Interface mutations in an antibody Fv modeled against an addiction module antidote protein

The target is an addiction module antidote protein from Gammaproteobacteria. Its site is largely helical, with additional loop residues, and mixes charged side chains with aromatic and aliphatic patches.

Target sequence: MGKTAEFKTSDYLQSEQDRAEYLKVALESNDDKLILLAMREIIDSMGGMSQLSQDTGLARESLYRTLSKKGNPRFDTLIKLLDYIGLEIDFIPKHKKAV

Starting Fv: VH: DVKLQESGGGLVQPGGSLKLSCAASGFTFSSFPMSWVRQTPEKRLEWVAYINRDGSRTYYPDTVKGRFTISRDNAKNTLYLQMNSLKEDTAMYYCARHRGPLEPEDSREVWGAGTTVTVSS VL: DIQMTQSPSSLSASLGGKVTITCKASQDIEEYLAWYQHKPGKGPRLLIHYADFEQPGIPSRFSGSGSGRDYSFSISNLEPEDIATYYCLQDFNGFTFGGGTKLEIK

The predicted pose of the binder on its target:
Amino acid sequence: MGKTAEFKTSDYLQSEQDRAEYLKVALESNDDKLILLAMREIIDSMGGMSQLSQDTGLARESLYRTLSKKGNPRFDTLIKLLDYIGLEIDFIPKHKKAV
Amino acid sequence: DVKLQESGGGLVQPGGSLKLSCAASGFTFSSFPMSWVRQTPEKRLEWVAYINRDGSRTYYPDTVKGRFTISRDNAKNTLYLQMNSLKEDTAMYYCARHRGPLEPEDSREVWGAGTTVTVSS
Amino acid sequence: DIQMTQSPSSLSASLGGKVTITCKASQDIEEYLAWYQHKPGKGPRLLIHYADFEQPGIPSRFSGSGSGRDYSFSISNLEPEDIATYYCLQDFNGFTFGGGTKLEIK
Repeated sequence: MGKTAEFKTSDYLQSEQDRAEYLKVALESNDDKLILLAMREIIDSMGGMSQLSQDTGLARESLYRTLSKKGNPRFDTLIKLLDYIGLEIDFIPKHKKAV
Repeated sequence: DVKLQESGGGLVQPGGSLKLSCAASGFTFSSFPMSWVRQTPEKRLEWVAYINRDGSRTYYPDTVKGRFTISRDNAKNTLYLQMNSLKEDTAMYYCARHRGPLEPEDSREVWGAGTTVTVSS
Repeated sequence: DIQMTQSPSSLSASLGGKVTITCKASQDIEEYLAWYQHKPGKGPRLLIHYADFEQPGIPSRFSGSGSGRDYSFSISNLEPEDIATYYCLQDFNGFTFGGGTKLEIK
């Protein structure tokens, strides 16, 4: 288990609200690498990749590749990960301000 | 600009004490975990202390546990390292800001230039 | 305690060339591995974390890879500014730096 990483990340990623806000900021960047990094850090705050593998049945090596810099999670994998971390997708219309 | 500046280094006798400071500017200090890291004369790097954002959690390796105390004053934007019972602790001491929260521009790790502590009999 | 064995301790290479540095952990560290650059008179600079994630603003000629116990760091298209000492760091359990690799440009 990643004891140091969990210790470092738990300070700001303890609640589902903290995790949602963190991921929201990452998504606003439109940078796939930052999004994958944010997901990795959220998982670290929850016991790490080993715990995720145990709880989901997904192979640990596959999870590392999925969340690596070059990872491209399938949509069904992404949904499982979001469910694991206690989040769901919500769609907000792109709203144009009246000026 | 994001900046960390260490101070308080100097010459100290074995068994003595010294307190290092690290002044932070250019970012929201209270939003970031901090550490002290040292480089020995043999050019090895050693992590020596970690503190979370509000100071409620600290962590030390066994080599300094019980002798060193990391603390922070978020109102003064300052990180501290109290070093007691000094012995084989001669090194350049660096203040480090860990990757912190939520803003991509503020996500990077930042280090100071260091302050030298010499323990000499 | 996790030990990090970094190789080689020093390197000499030509401008425009490529070098590779390795770190081996005493146990599986699950890609909790970072690479740092350290130049005299400055603090260390984080280049890569989680084995292969580059920090913002780091040139693409720096790369990292590895898993389990075995990790590598490479610099391609060497430039004079790359003269430095490089360290790996594990932060899986505790914090442990490798012994460092001094890079010289011949």

All structures are computed, and each statement about binding is a prediction drawn from a modeled interface, with nothing measured. Numbering is sequential along each chain. Binder residues carry the prefix VH or VL, and residues without one belong to the target. Each variant is built on and compared with the baseline, the best design so far.

VH Arg53→Leu + VL Gly94→Ser is predicted to leave the stability of the complex about unchanged. VH Leu53 gives up the arginine's salt bridge and hydrogen bond to Asp11 but rests against Asp11 and Tyr12, while VL Ser94 keeps the backbone hydrogen bond to Thr4. VH Arg57 now pairs with Asp11, which may offset the loss. Neither mutation is kept.

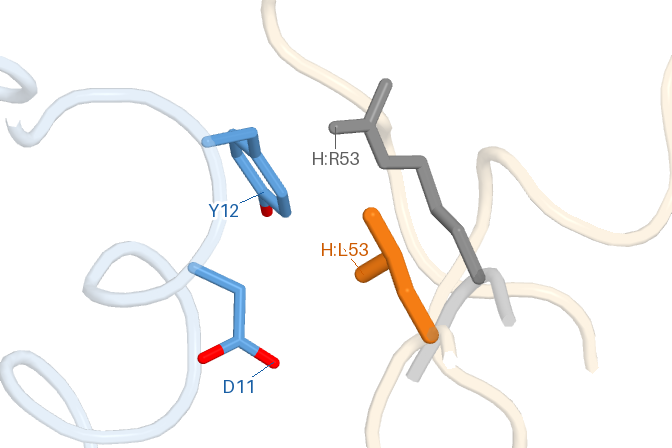
VH Arg53→Leu beside Asp11 and Tyr12, with the old side chain in gray, the new one in orange and target residues in blue. Each close-up shows one of several predicted models, with close polar atoms joined by dashes; the text goes by what most predictions agree on, which may be fewer bonds.

With VH Gly100→Glu + VL Asp91→His, predicted binding goes down, and the baseline stands. VL Asp91 had formed a salt bridge with Lys8, and VH Gly100 had only grazed Tyr22. Losing the charge pair or crowding the heavy-chain loop could be responsible, but the variant cannot be placed reliably on the target.

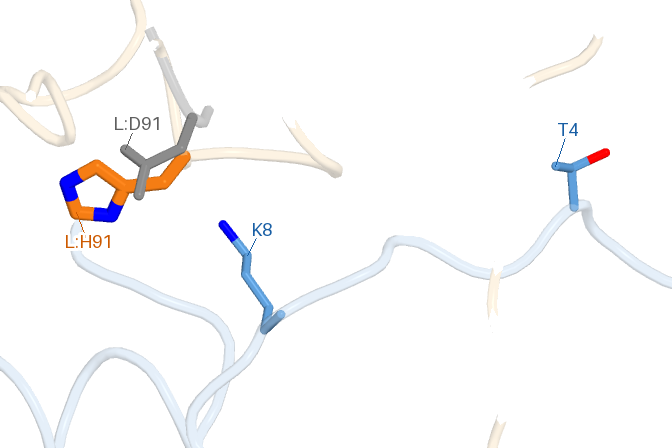
VL Asp91→His with Thr4 and Lys8.

The VH Thr58→Gly + VL His49→Tyr variant is predicted to bind more strongly and becomes the baseline. Framework residue VL Tyr49 lies against Leu37 as the histidine did, and its larger ring may cover that hydrophobic side chain better. VH Gly58 loses a marginal contact with Phe7, VH Arg57 leaves Phe7 and Ser10, and VL Phe53 leaves Leu36. The contacts alone do not explain the gain.

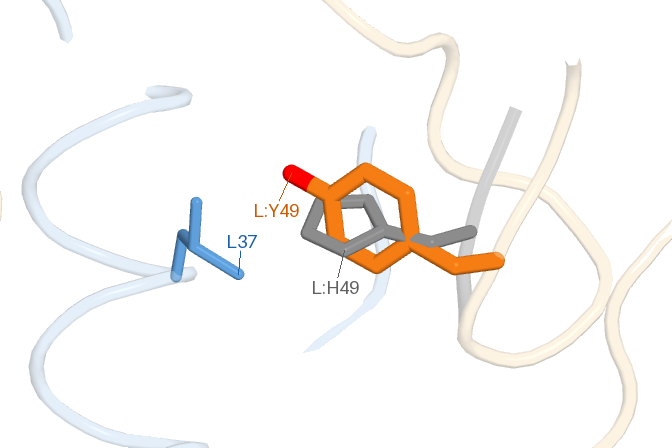
VL His49→Tyr beside Leu37.

VH Gly100→Ala + VH Glu103→Gln leaves the modeled complex about as stable as before and is not carried forward. Neither new CDR-H3 side chain engages the target steadily, and only the glycine's faint contact with Tyr22 disappears. Both positions appear to tolerate modest changes.

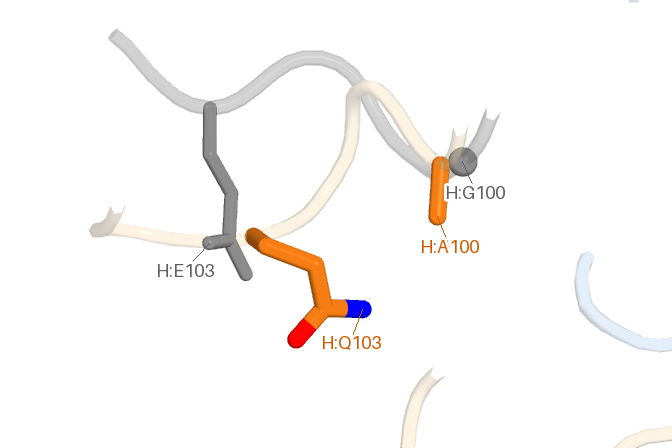
VH Gly100→Ala + VH Glu103→Gln, with no target residue near enough to be drawn.

If VH Pro33→Leu + VL Phe92→Leu is introduced, predicted binding stays put. VH Leu33 reaches Phe7, Lys8, Asp11 and Tyr12, where proline only brushed Lys8. VL Leu92 trades packing on Met1 and Gly2 for packing on Lys3, and keeps the backbone hydrogen bond with Thr4 but not that with Lys3. Gains and losses may cancel, and the baseline is retained.

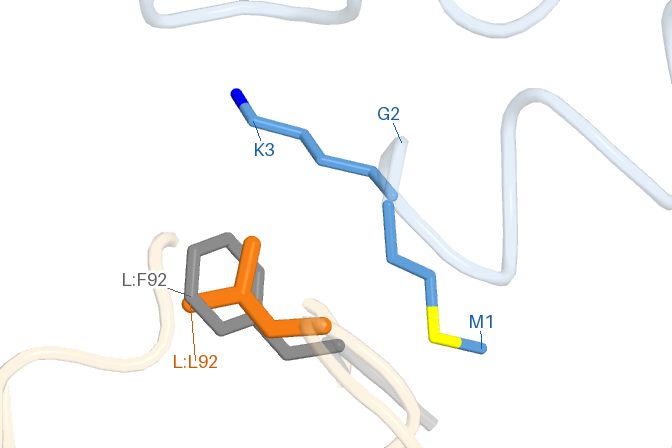
VL Phe92→Leu with Met1, Gly2 and Lys3.

The VH Glu103→Met + VL Phe92→Asp variant is expected to bind more strongly, and both mutations are kept. VL Asp92 replaces aromatic packing on Met1 and Gly2 with a salt bridge to Lys3, retaining the backbone hydrogen bond with Thr4. VH position 103 has no stable contact before or after. The new charge pair is thus the more visible explanation, although its effect is not isolated.

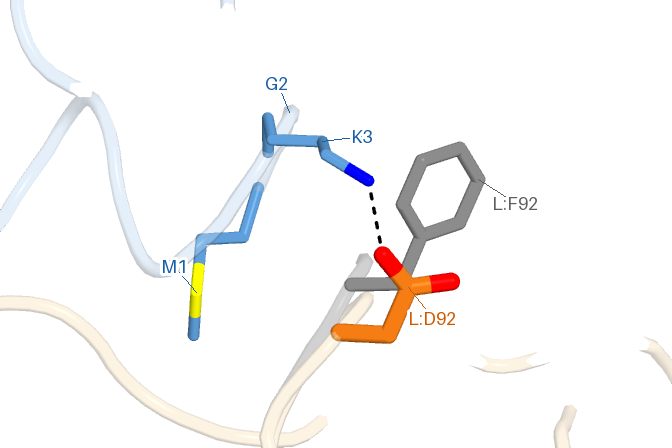
VL Phe92→Asp with Met1, Gly2 and Lys3.

VL Tyr49→His + VL Asp91→Ser is predicted to destabilize the complex and is set aside. VL His49 still contacts Leu37, with a smaller and more polar ring. VL Ser91 loses the salt bridge to Lys8 and only skims Thr4 and Ala5, while VL Phe95 comes to lie against Lys8. Either mutation could account for the decline.

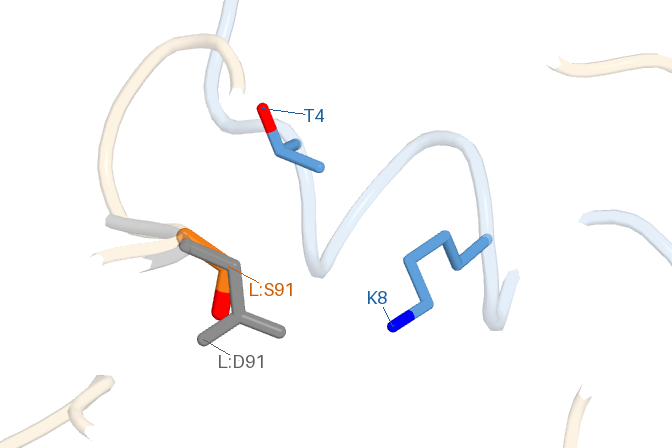
VL Asp91→Ser with Thr4 and Lys8.

With VL Asp52→Glu + VL Asp91→Ser, predicted binding goes up, giving a new baseline. VL Asp52 hardly reached Lys69, whereas glutamate, longer by one methylene, lies against Ser68 and Lys69 and hydrogen-bonds to the Lys69 backbone. VL Ser91 again forfeits the Lys8 salt bridge. Elsewhere, VH Met103 meets Val25 and VL Glu30 loses its pairing with Arg60. Because the preceding variant shares the serine, the difference between them points to VL Glu52, VL Tyr49 or both.

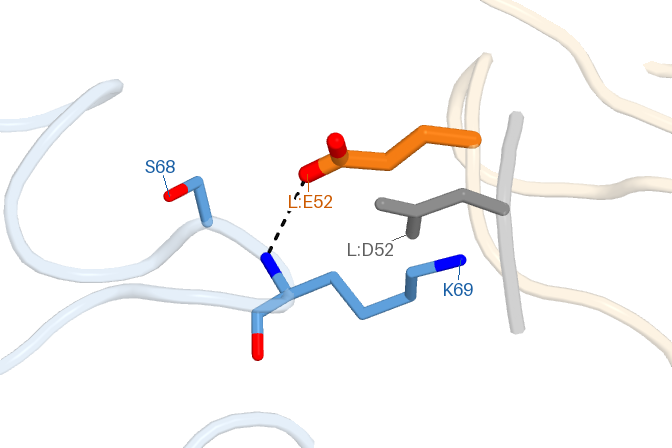
VL Asp52→Glu beside Ser68 and Lys69.

The VL Ser91→Asp + VL Asp92→Ser variant is predicted to bind less strongly and is dropped. Shifting the acid one position along CDR-L3 restores the salt bridge to Lys8 and removes the one to Lys3, although VL Ser92 forms backbone hydrogen bonds with Lys3 and Thr4. VH Leu102 also loses its hydrogen bond to Tyr22 and its contact with Ala38. The charge seems more useful facing Lys3.

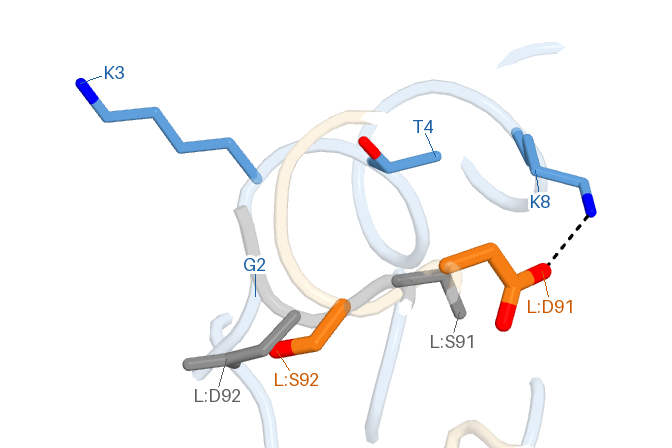
VL Ser91→Asp + VL Asp92→Ser with Gly2, Lys3, Thr4 and Lys8.

VH Pro33→Ala + VL Tyr32→His stabilizes the modeled complex, and both mutations join the baseline. VL His32 preserves the tyrosine's packing on Ala5 and Asp44 and its hydrogen bond to Asp44, while VH position 33 has no persistent contact in either form. These direct contacts do not explain the gain, which may come from neighboring adjustments. VH Leu102 reaches Ala26, and VL Glu30 hydrogen-bonds to the Met49 backbone, though it also approaches the like-charged Asp44.

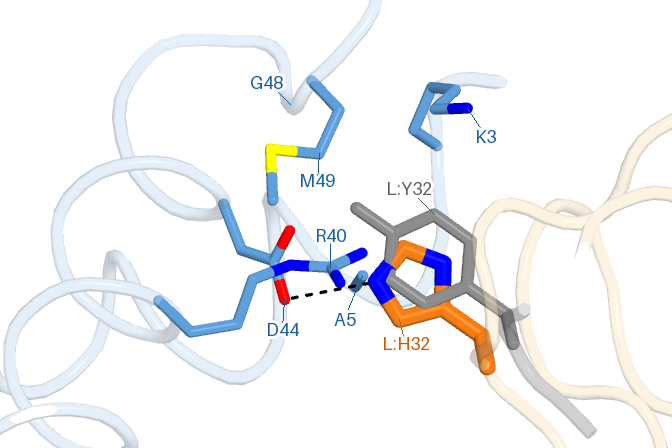
VL Tyr32→His among Lys3, Ala5, Arg40, Asp44, Gly48 and Met49.

If VL Asp28→Gly + VL Ser91→Gly is made, predicted binding falls sharply, so the baseline is unchanged. VL Asp28 had paired with Arg60, and VL Ser91 had come to share a backbone hydrogen bond with Ala5. The glycines remove the charge and may loosen both loops, but no dependable model of the bound variant is available to confirm this.

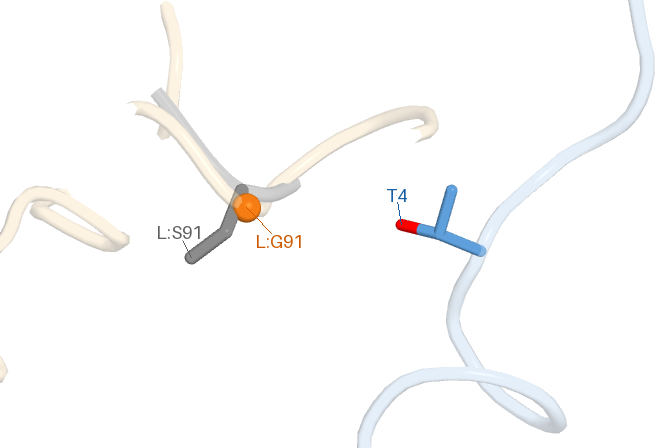
VL Ser91→Gly beside Thr4.

The VH Tyr50→Ile + VL Ser91→Thr variant is expected to bind far less strongly and is not kept. VH Tyr50 lay against both Phe7 and Lys8, and isoleucine retains only Phe7. The backbone of VL Thr91 bonds to Thr4 and Lys8 in place of Ala5, and VL Glu30 loses its salt bridge to Lys3. Removing the ring, adding a branched residue to CDR-L3, or both may shift how the target's first helix is seated.

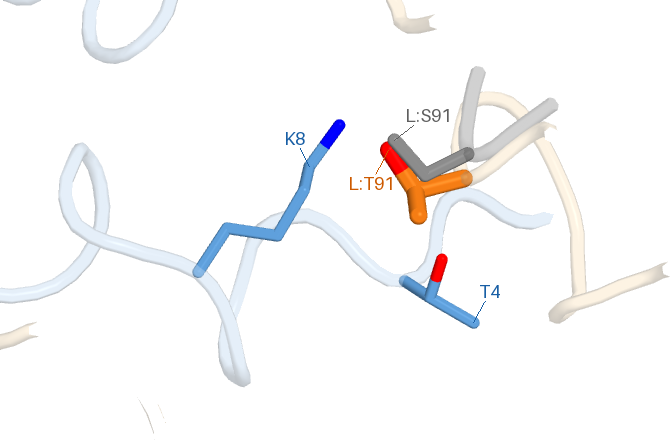
VL Ser91→Thr with Thr4 and Lys8.

VL Glu30→Asp + VL Ser91→Thr is computed to destabilize the complex and is discarded. VL Asp30 gains a salt bridge to Arg60 and a hydrogen bond to Tyr64, but loses the Lys3 salt bridge and the hydrogen bonds to Met49 and Ser50. Here VL Thr91 keeps the backbone bond with Ala5. This suggests that the reach of glutamate matters, although a cost from threonine cannot be excluded.

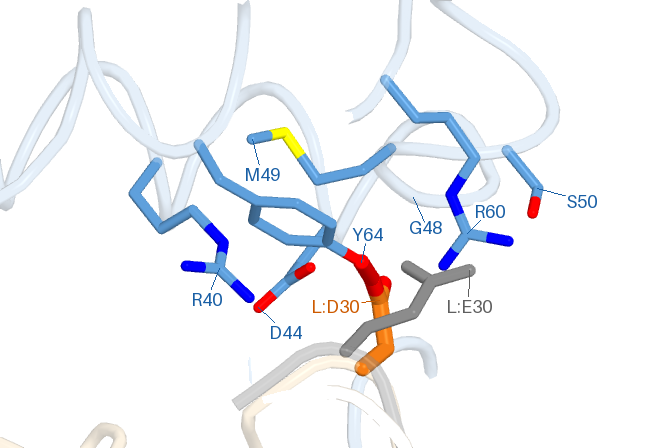
VL Glu30→Asp among Arg40, Asp44, Gly48, Met49, Ser50, Arg60 and Tyr64.

With VL Glu52→Ile + VL Asp92→Asn, predicted binding goes down, and the baseline keeps both acids. VL Ile52 still touches Lys69 and bonds to it through its own backbone, but its side chain cannot hydrogen-bond. VL Asn92 holds the backbone bond with Thr4 and loses the Lys3 salt bridge. Since asparagine is close to aspartate in shape, the result is consistent with a role for charge, without separating the two mutations.

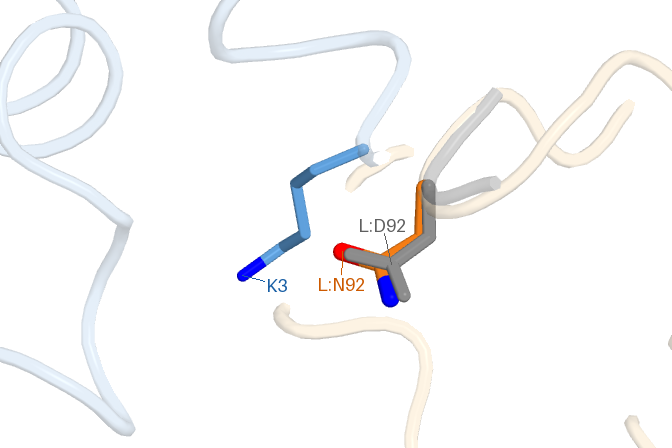
VL Asp92→Asn beside Lys3.

The VH Tyr59→Phe + VL Glu30→Tyr variant is predicted to bind much less strongly and is rejected. VH Phe59 maintains the contact with Phe7. VL Tyr30 lies against Met1, Arg60 and Tyr64 but lacks the glutamate's polar links to Lys3, Met49 and Ser50, and VL Asp92 also loses its salt bridge to Lys3. Disruption of this polar network is the likelier cause.

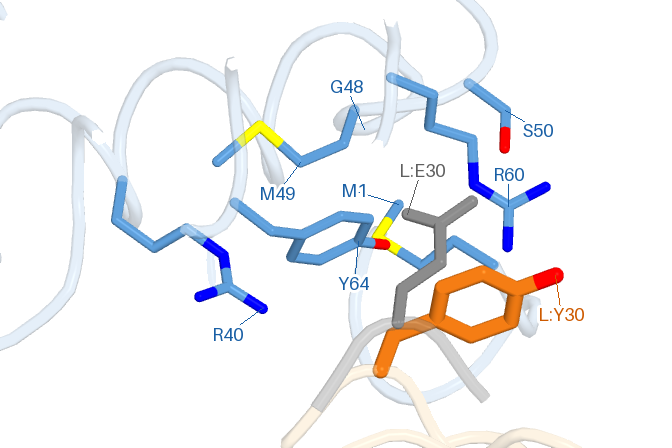
VL Glu30→Tyr among Met1, Arg40, Gly48, Met49, Ser50, Arg60 and Tyr64.

VH Tyr50→Ala + VL Gly94→Glu strongly destabilizes the modeled complex, and neither mutation is retained. VH Ala50 touches Phe7 but no longer Lys8, and VL Glu94 contacts Gly2 in place of the backbone hydrogen bond to Thr4. VH Leu102 also leaves Ala26 and Ala38, suggesting a wider displacement. Serine appeared tolerable at VL position 94, so the cost may lie in the size or charge of glutamate, or in the missing VH ring.

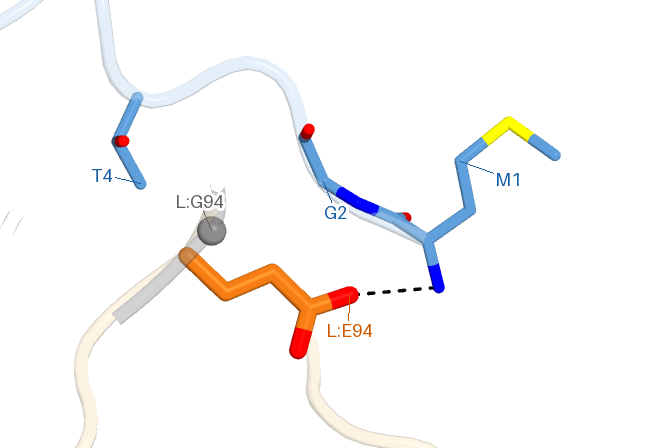
VL Gly94→Glu with Met1, Gly2 and Thr4.

If VL His32→Gly + VL Phe95→Tyr is introduced, predicted binding drops steeply, and the baseline stands. Glycine removes the ring that lay against Ala5 and Asp44, while tyrosine adds a hydroxyl where VL Phe95 met Thr4 and Lys8. A cavity or a poorly accommodated polar group is plausible, but the variant's bound arrangement is too uncertain to tell.

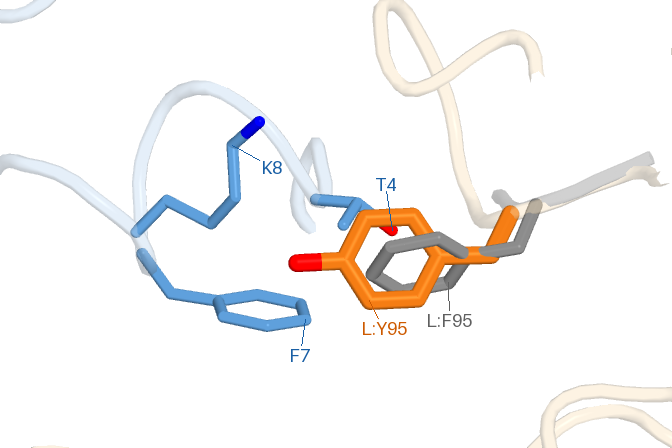
VL Phe95→Tyr with Thr4, Phe7 and Lys8.

The best design overall combines VH Pro33→Ala + VH Thr58→Gly + VH Glu103→Met with VL Tyr32→His + VL His49→Tyr + VL Asp52→Glu + VL Asp91→Ser + VL Phe92→Asp. It is predicted to bind far more strongly than the starting Fv, and its interface is modeled with confidence.

Final Fv: VH: DVKLQESGGGLVQPGGSLKLSCAASGFTFSSFAMSWVRQTPEKRLEWVAYINRDGSRGYYPDTVKGRFTISRDNAKNTLYLQMNSLKEDTAMYYCARHRGPLMPEDSREVWGAGTTVTVSS VL: DIQMTQSPSSLSASLGGKVTITCKASQDIEEHLAWYQHKPGKGPRLLIYYAEFEQPGIPSRFSGSGSGRDYSFSISNLEPEDIATYYCLQSDNGFTFGGGTKLEIK

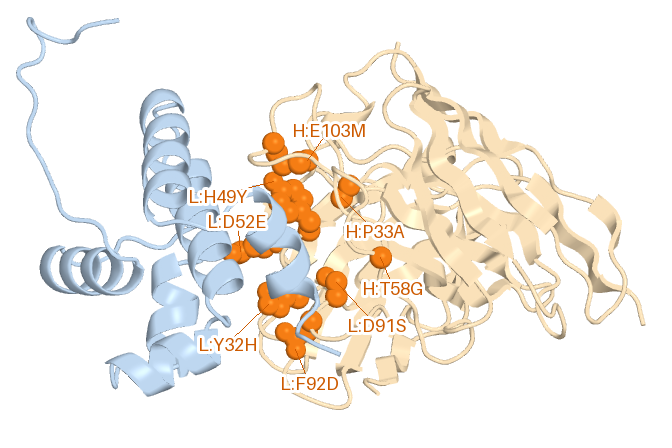
The final complex, with the target in pale blue, the binder in pale orange and side chains that differ from the start as orange spheres.

The predictions favor a binder that places acids at the right distance from the target's basic and polar groups. VL Asp92 and VL Glu30 pair with Lys3, VL Asp28 with Arg60, VL Glu31 with Arg40 and VL Glu54 with Lys69. Glutamate's length appears useful at VL position 30, for reaching Met49 and Ser50, and at VL position 52, for reaching the Lys69 backbone. The target's acids Asp11 and Glu41 are met by VH Arg53 and VH Arg99, although VH Arg53 appears replaceable.

The models also favor rings at the packing positions: VH Tyr50 on Phe7 and Lys8, VL Phe95 on Thr4 and Lys8, VL His32 on Ala5 and Asp44, and VL Tyr49, VL Tyr50 and VL Phe53 around Leu37. VH Leu102 adds hydrophobic contact near Tyr22, and the small VL Ser91 and VL Gly94 make backbone hydrogen bonds to the target's first helix. Because mutations came in pairs, these individual preferences remain inferences. The predictions argue against neutralizing the light-chain acids at VL positions 28, 30 and 92, shortening VL Glu30, removing the ring at VH position 50 or VL position 32, and introducing glycine, threonine or histidine at VL position 91, glutamate at VL position 94 or tyrosine at VL position 95.